A glycine sat in a loop at the heart of this site, just past the end of a helix, with no side chain to cover its backbone. It belonged to our target, a DUF6873 domain-containing protein from Oscillospiraceae, and the binder facing it was a nanobody.

The target had this sequence: MKRILETPLLPQGKATVAVSSEAVDTIKALKRTGYDVFEIEPNSKLSSPVASHPDCNLLQLDKKTFVCDEDVTPSLISCIEKSNIVNKLTIGKETINDEQVKVYSEKISSPYPGEAAINVKKLDNCIVCNTKYISSSVQAYAAANDLNLYHCNQGYVGCSSVLVNQVAAITDDDSVYETFRRIGLDCLKLSKGQIKLSGYSYGFIGGCCGFIDRNLIAFNGKLSTHGDADKIKSFLSKYNVNYIELSDEPLTDIGGLVPILEEL

The nanobody began as: QVQLVESGGALVQPGGSLRLSCAASGFTVSERWIRWYRQAPGKEREWVAGMYPKENLESYEDSVKGRFTISRDDARNTVYLQMNSLKPEDTAVYYCNVWVKGDYWGQGTQVTVSS

Structure prediction before any mutation:
Amino acid sequence: MKRILETPLLPQGKATVAVSSEAVDTIKALKRTGYDVFEIEPNSKLSSPVASHPDCNLLQLDKKTFVCDEDVTPSLISCIEKSNIVNKLTIGKETINDEQVKVYSEKISSPYPGEAAINVKKLDNCIVCNTKYISSSVQAYAAANDLNLYHCNQGYVGCSSVLVNQVAAITDDDSVYETFRRIGLDCLKLSKGQIKLSGYSYGFIGGCCGFIDRNLIAFNGKLSTHGDADKIKSFLSKYNVNYIELSDEPLTDIGGLVPILEEL
Amino acid sequence: QVQLVESGGALVQPGGSLRLSCAASGFTVSERWIRWYRQAPGKEREWVAGMYPKENLESYEDSVKGRFTISRDDARNTVYLQMNSLKPEDTAVYYCNVWVKGDYWGQGTQVTVSS
């Protein structure tokens, strides 16, 4: 039985993973490993390579709430509705969780900073973001739920960071690192320039990985191609997080591996 | 009304130990991310340790790891910071912090490590 993730980004079981439709080899590797994939088609308002990047197009805020680009909204709703087949007229007075799901549809477009409108990191009790760039839906959500918005200068907070758990994170951005430390996360800072991104000098660590199962993070490439590989492995081990590598190629930013559904 | 009251600060010799308490009211400590910070004279307030009880998670700033331990007593609605092997560099006012529809801080408790 599939459900929407109880905790955004941190699945408690086998995930359905949102991935850029352009990351064909990554999708094949995930499927071969036994994971279902939700493909993000290119957003017509975004420039390559980020047009189909999940971290620019899709954001889960809680177990019932998404914000996504208007081009992605129909396919996300369809994906959630298809998962309701496994909800099968459940016993008694069950709630139909998918009918209670809120999807805030946004128009997310290039150029920067418009591309970063939902590129945030949601923790249980706060959102880390560039508060000048976030969409009105994210801002309204935070106000309605009494969440603090912790500002950092980096607009690509979602891409540039990995939430390991609610008290621990990894980032390759200086301002995100300082903000995570200030708010009390144990945070590993990585060297910049270690992640490939098509058409750019480099990408971000959060764009080349994501959780796919309980305590299991998948990397889009080989960790040994990163100069801080041993630090990454040690940090994940510190928090009992296992990892797999989806290819032997250098780590490549594809907008993240974003879990949206889970099977317990 | 959310309130945090720190206690247990004292003057101790290097190598000594202290246990700080943070008595909470207006929320349940087992349901919130609770953090300890410290502020030395003339410096910015810095994070020291935190606990996220919902998932039984703890974290520590590198300079205190292995020496400090955060814990809680749910029946007393109190969070503790056990500080061992204290160094002069640990001298600071210690604060506990929680977010409950806003940041709340205690008034702090002074820890002085000096021979």
């Amino acid at each position: 039985m599939k459900r929407i993730l109880e905790t955004p980004l941190l699945p408690q079981g086998k995930a359905t993973v949102a991935v850029s439709s352009e990351a064909v080899d990554t999708i094949k590797a995930l499927k071969r490993t036994g994971y279902d994939v939700f493909e993000i088609e290119p957003n017509s308002k975004l420039s390559s390579p980020v047009a189909s990047h999940p971290d620019c197009n899709l954001l889960q805020l809680d177990k019932k709430t998404f914000v996504c680009d208007e081009d992605v909204t129909p396919s996300l709703i369809s994906c959630i509705e298809k998962s309701n087949i496994v909800n099968k007229l459940t016993i008694g007075k069950e709630t139909i969780n998918d009918e209670q799901v809120k999807v805030y549809s946004e128009k997310i477009s290039s150029p920067y900073p418009g591309e970063a409108a939902i590129n945030v990191k949601k923790l249980d009790n706060c959102i880390v973001c560039n508060t000048k760039y976030i969409s009105s839906s994210v801002q309204a959500y935070a106000a309605a739920n009494d969440l603090n918005l912790y500002h950092c200068n980096q607009g690509y907070v979602g891409c540039s960071s990995v939430l390991v758990n609610q008290v621990a994170a990894i980032t390759d951005d200086d301002s995100v690192y300082e903000t995570f430390r200030r708010i009390g996360l144990d945070c590993l800072k990585l060297s910049k320039g270690q992640i490939k991104l098509s058409g750019y000098s480099y990408g971000f660590i959060g764009g080349c990985c994501g959780f796919i199962d309980r305590n299991l993070i998948a990397f889009n490439g080989k960790l040994s191609t990163h100069g801080d590989a041993d630090k990454i492995k040690s940090f994940l081990s510190k928090y009992n997080v296992n990892y797999i590598e989806l290819s032997d190629e250098p780590l490549t930013d594809i907008g993240g591996l974003v879990p949206i559904l889970e099977e317990l | 009304q959310v309130q945090l009251v720190e206690s247990g600060g004292a003057l101790v010799q290097p190598g000594g130990s202290l246990r700080l308490s943070c008595a909470a009211s207006g929320f349940t400590v087992s349901e919130r991310w609770i953090r300890w910070y410290r502020q030395a004279p003339g410096k910015e307030r810095e994070w020291v340790a935190g606990m996220y009880p919902k998932e039984n998670l703890e974290s520590y700033e590198d300079s205190v790891k292995g020496r400090f331990t955060i814990s809680r007593d749910d029946a007393r609605n109190t969070v503790y910071l056990q500080m061992n092997s204290l160094k002069p560099e640990d001298t600071a006012v210690y604060y506990c912090n929680v977010w409950v529809k806003g940041d709340y801080w205690g008034q702090g408790t002074q820890v002085t490590v000096s021979s």

Every structure here was predicted by computer, and every outcome was calculated from the modelled interface, with nothing measured. Numbering is sequential along each chain and follows no antibody scheme.

That glycine was the target's G184. At the start, the binder's W33 and W47 lay against it, while its R35 and Y37 hydrogen-bonded to the target backbone just before it. CDR2 covered the target's V167 and D124, and CDR3 reached its D146 and N148.

The first candidate changed W to Q at position 33, in CDR1, and E to Q at position 55, in CDR2. Predicted binding was far weaker. W33 had covered the target's V167, G184 and L185, whereas E55 had no consistent partner, and the variant could not be placed reliably. Losing the broad indole ring was the likelier cause, although the substitutions were not separated.

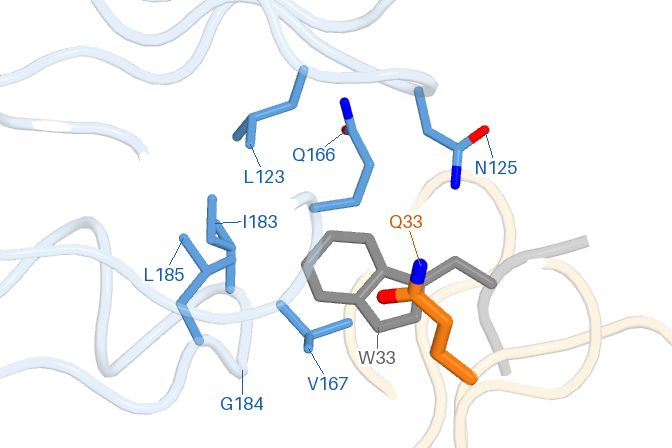
W to Q at binder position 33, with the old side chain gray, the new one orange, and target residues including V167, G184 and L185 blue. Each close-up shows one of several predicted models, with close polar atoms joined by dashes; the discussion ignores those that don't recur across predictions.

Again from the starting design came E to Y at position 55 and K to R at position 101, in CDR3, and predicted affinity rose. The tyrosine hydrogen-bonded to the target's D124 and rested against D124 and Q166, putting a neutral donor where there had been a negative charge. The arginine kept the lysine's contact with the target's D146 and added a salt bridge. Either could have helped at these acidic spots, and both were carried forward in what became the current lead.

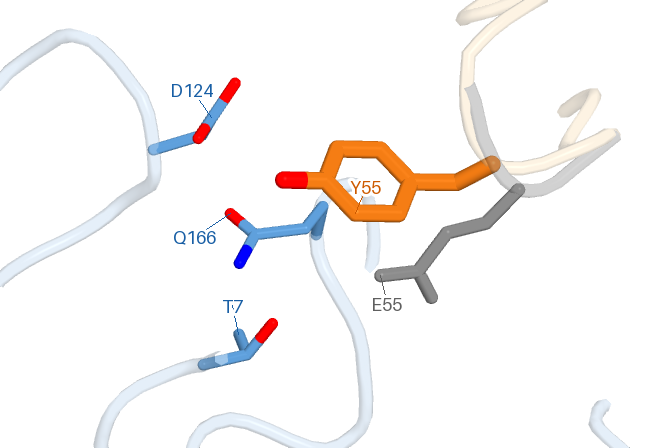
E to Y at position 55, with the target's D124 and Q166.

Y to E at position 55, together with E to T at position 58 in CDR2, was strongly disfavored by the calculation. Position 55 lost its hold on the target's D124 and Q166, while position 58 only grazed the target before and after. Elsewhere, a hydrogen bond to the target's G184 passed from the binder's W47 to S59, and W33 and L57 lost some packing. A glutamate near the acidic D124 was plausibly a poor match, though the threonine may have contributed.

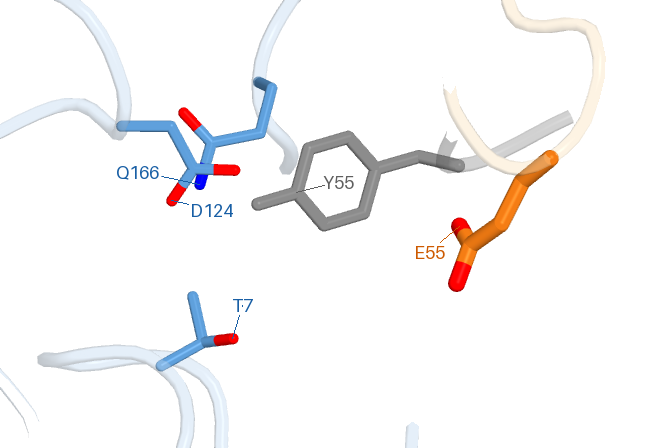
Y to E at position 55, shown with D124 and Q166 of the target.

The next candidate combined W to Q at position 33 with Y to R at position 52, in CDR2. Predicted affinity fell sharply. Y52 had hydrogen-bonded to the target's D124 and lain against Q166 and V167. Arginine might seem a natural partner for an aspartate, but no dependable binding arrangement emerged. Since Q33 had already appeared in a large loss, this said little about arginine itself.

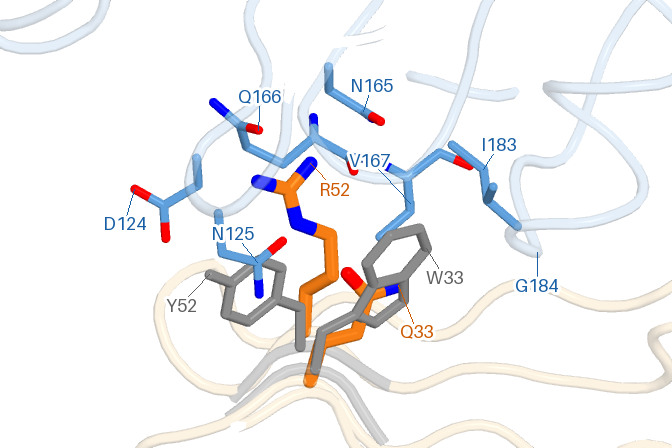
W to Q at position 33 and Y to R at position 52, laid onto the earlier design's pose, with the target's D124, Q166, V167 and G184.

With E to K at position 58 and R to K at position 101, predicted binding was essentially unchanged, and the current lead stayed. Position 58 merely brushed the target's V167 and Y239 with either charge. Lysine at 101 made the same salt bridge to the target's D146 as arginine had. Either cation seemed to serve, which suggested that the earlier gain owed more to position 55.

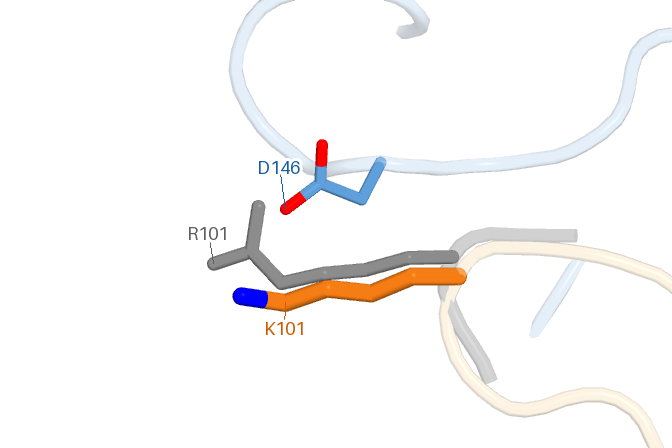
R to K at position 101, with the target's D146.

Then came R to H at position 35, in CDR1, and E to N at position 58, a pair the calculation heavily disfavored. R35 had donated a hydrogen bond to the backbone of the target's I183, and the variant found no convincing place on the target. Position 58 had just tolerated a charge reversal, so suspicion fell on histidine, which is shorter than arginine, mostly uncharged, and perhaps unable to reach the end of that helix.

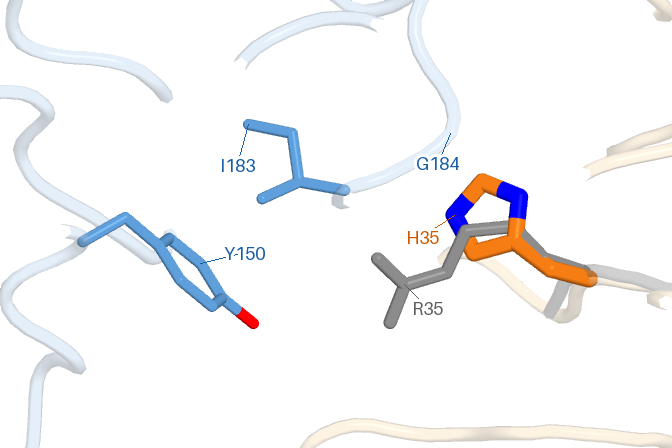
R to H at position 35, laid onto the earlier design's pose, with the target's Y150, I183 and G184.

S to Y at position 59, in CDR2, and W to L at position 99, in CDR3, made predicted binding stronger. The serine had touched only the target's V167. The tyrosine spread across V167, G184, L185 and D186 and hydrogen-bonded to the glycine's backbone. Leucine gave up the tryptophan's hydrogen bond to the backbone of the target's D146, but kept contact with N148 and reached N125.

Around them, the binder's D103 gained a hydrogen bond to the target's Y150, while W47 lost its bond to G184, and W33 and L57 shed some packing. Fuller coverage of the glycine loop was an appealing explanation, but the credit belonged to the pair, and both entered the current lead.

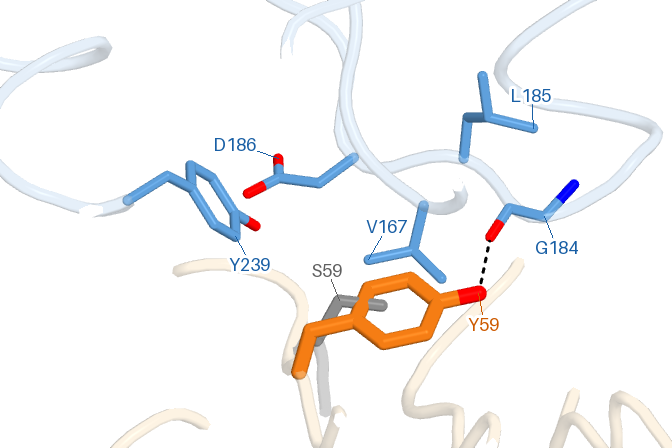
S to Y at position 59, with the target's V167, G184, L185, D186 and Y239.

Another candidate carried Y to R at position 52 and Y to H at position 55, and its predicted affinity fell a long way. Both tyrosines had hydrogen-bonded to the target's D124 and leaned on Q166, with Y52 also bonding to N125 and touching V167. The variant's placement was too uncertain to read contacts from. W33 was intact this time, so the result hinted that this patch needed ring packing that a positive charge could not replace.

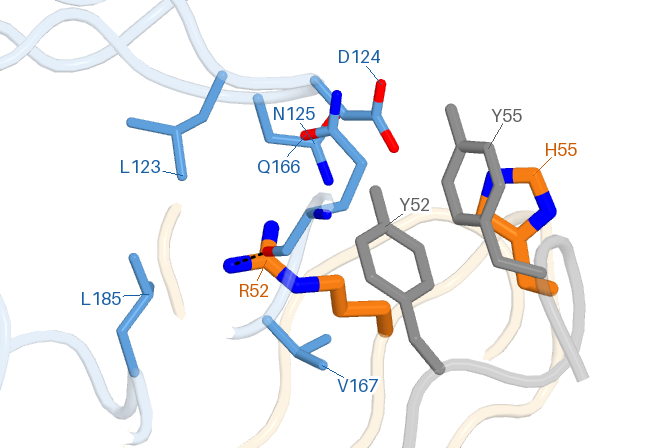
Y to R at position 52 and Y to H at position 55, with the target's D124, N125, Q166 and V167.

In CDR3, L to D at position 99 with R to Q at position 101 left predicted binding much weaker. The leucine had sat against the target's N125 and N148, and the arginine had paired with its D146. No trustworthy complex was found for the variant. Removing a positive charge and adding a negative one near that aspartate probably worked against it, as may the loss of leucine's packing.

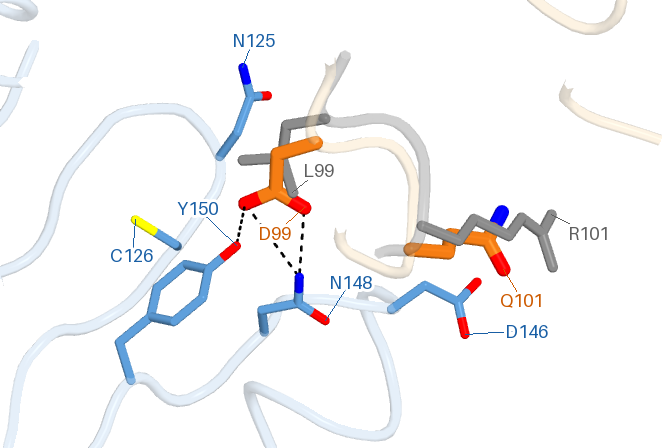
L to D at position 99 and R to Q at position 101, with the target's N125, D146, N148 and Y150.

In CDR2, Y to I at position 55 with L to I at position 57 was favored by the calculation. I55 gave up the hydrogen bond to the target's D124 and only skimmed N165 and Q166. I57 kept the contact with the target's V167 and added Y239. Meanwhile the binder's W33 regained its packing on G184, and its K54 settled against D124.

So the tyrosine's hydrogen bond was dispensable here, and part of its earlier value may have lain in displacing glutamate. A better fit of the branched isoleucine at 57 could explain the gain, though it was never tested alone. The current lead took on both isoleucines.

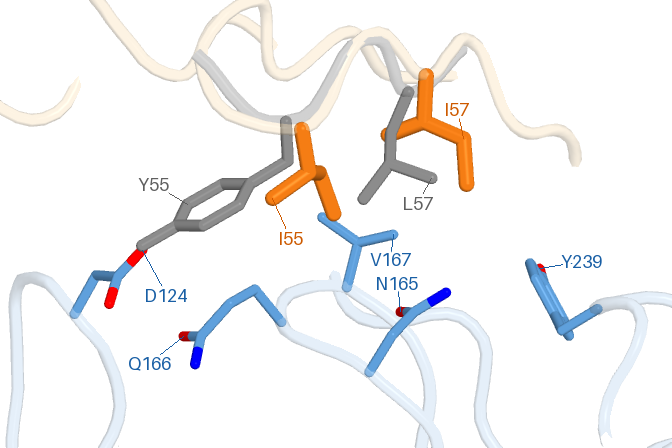
Y to I at position 55 and L to I at position 57, with the target's D124, N165, Q166, V167 and Y239.

Next were L to F at position 99 and V to L at position 100, both in CDR3, and predicted affinity fell. Phenylalanine touched the target's N125 just as leucine had, and position 100 lost its faint contact with the target's D146. The binder's Y52 also lost its hydrogen bond to N125, and R101 its packing on D146. The extra bulk found no new partner and may have nudged its neighbors out of place.

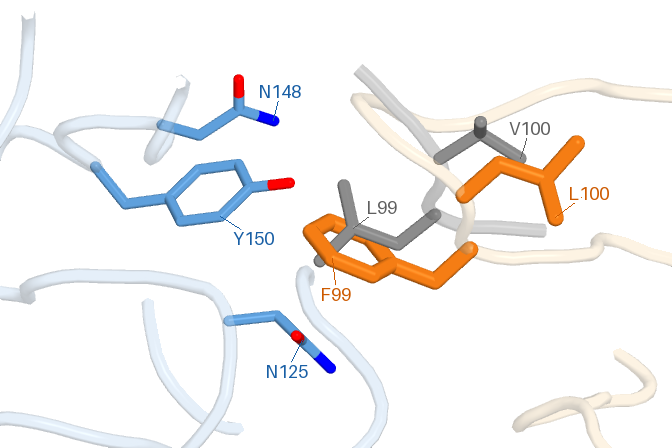
L to F at position 99 and V to L at position 100, with the target's N125, N148 and Y150.

For W to N at position 33 and Y to N at position 59, predicted binding was far weaker than for the current lead. Both rings had covered the target's V167, G184 and L185, with Y59 also bonding to the glycine's backbone, and without them the model could not seat the binder with any certainty. Asparagine can make hydrogen bonds, but it was presumably too small and polar to cover this surface.

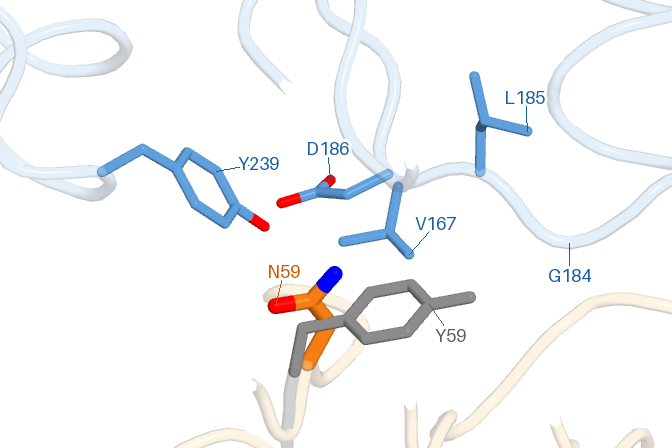
Y to N at position 59, laid onto the earlier design's pose, with the target's V167, G184, L185 and D186.

A candidate pairing R to H at position 35 with G to A at position 102, in CDR3, was strongly disfavored by the calculation. R35 had bonded to the backbone of the target's I183 and rested on G184, while G102 had scarcely met the target's N148. The variant had no reliable pose. Histidine had now accompanied a large loss with two different partners, strengthening the case for arginine, although alanine could also have strained CDR3.

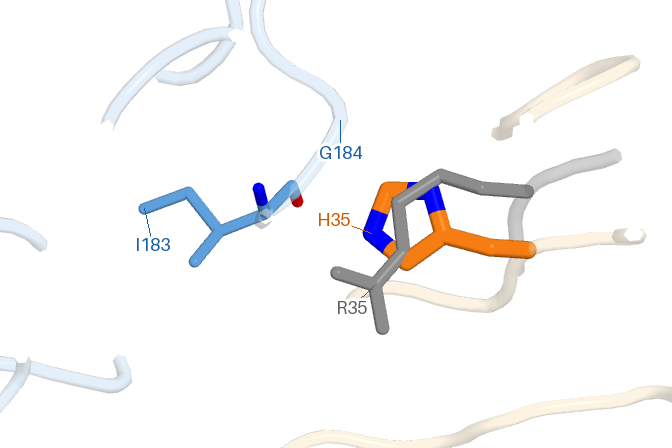
R to H at position 35, with I183 and G184 of the target.

I to L at position 57 and Y to S at position 59 sent predicted affinity steeply down. I57 had spanned the target's V167 and Y239, Y59 had lain along the glycine loop, and the variant's position on the target was left unresolved. Yet leucine and serine were the starting residues, and earlier designs had docked with them. The contacts did not explain that difference; perhaps the changes at 55 and 99 had left the binder more reliant on this patch.

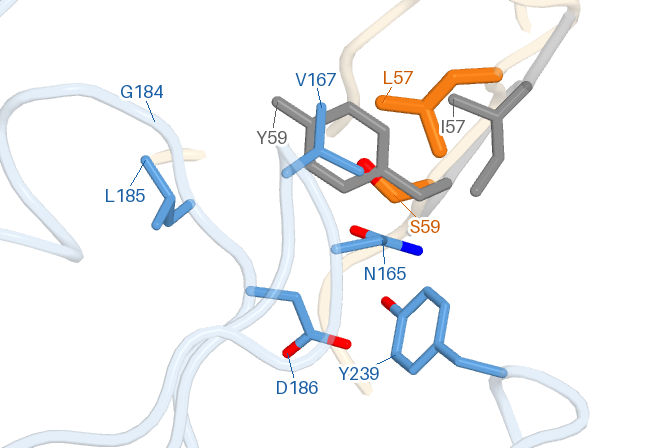
I to L at position 57 and Y to S at position 59, laid onto the earlier design's pose, with the target's V167, G184, D186 and Y239.

The best design overall was therefore the one carrying I55, I57, Y59, L99 and R101. Its interface was modelled with confidence, and its predicted binding was far stronger than at the start.

Its sequence was: QVQLVESGGALVQPGGSLRLSCAASGFTVSERWIRWYRQAPGKEREWVAGMYPKINIEYYEDSVKGRFTISRDDARNTVYLQMNSLKPEDTAVYYCNVLVRGDYWGQGTQVTVSS

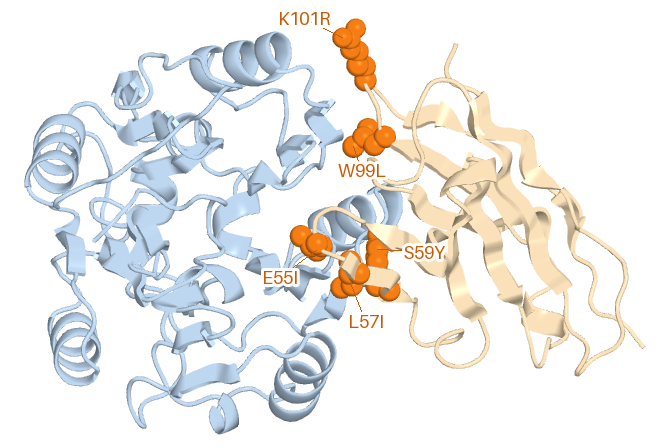
The whole final complex, with the target pale blue, the binder pale orange, and side chains that differ from the start as orange spheres.

So what did this target want from a binder? The predictions favored broad aromatic side chains over its V167, G184 and L185, supplied by the binder's W33 and Y59, with I57 extending the cover to Y239. They favored a long hydrogen-bond donor, R35, at the backbone of the target's I183. The framework's Y37 and W47 also lined that region but were never varied. Toward the acidic residues, the favored designs kept Y52 and K54 at the target's D124, and arginine or lysine at 101 for its D146.

Binder position 55 did well with tyrosine or isoleucine, 99 did well with leucine, and 58 seemed to matter little. With the caution that every substitution came in a pair, the predictions argued against small polar replacements for the central rings, arginine at 52, histidine at 35, extra bulk at 99 and 100, and negative charge at 55 or 99, near the target's aspartates.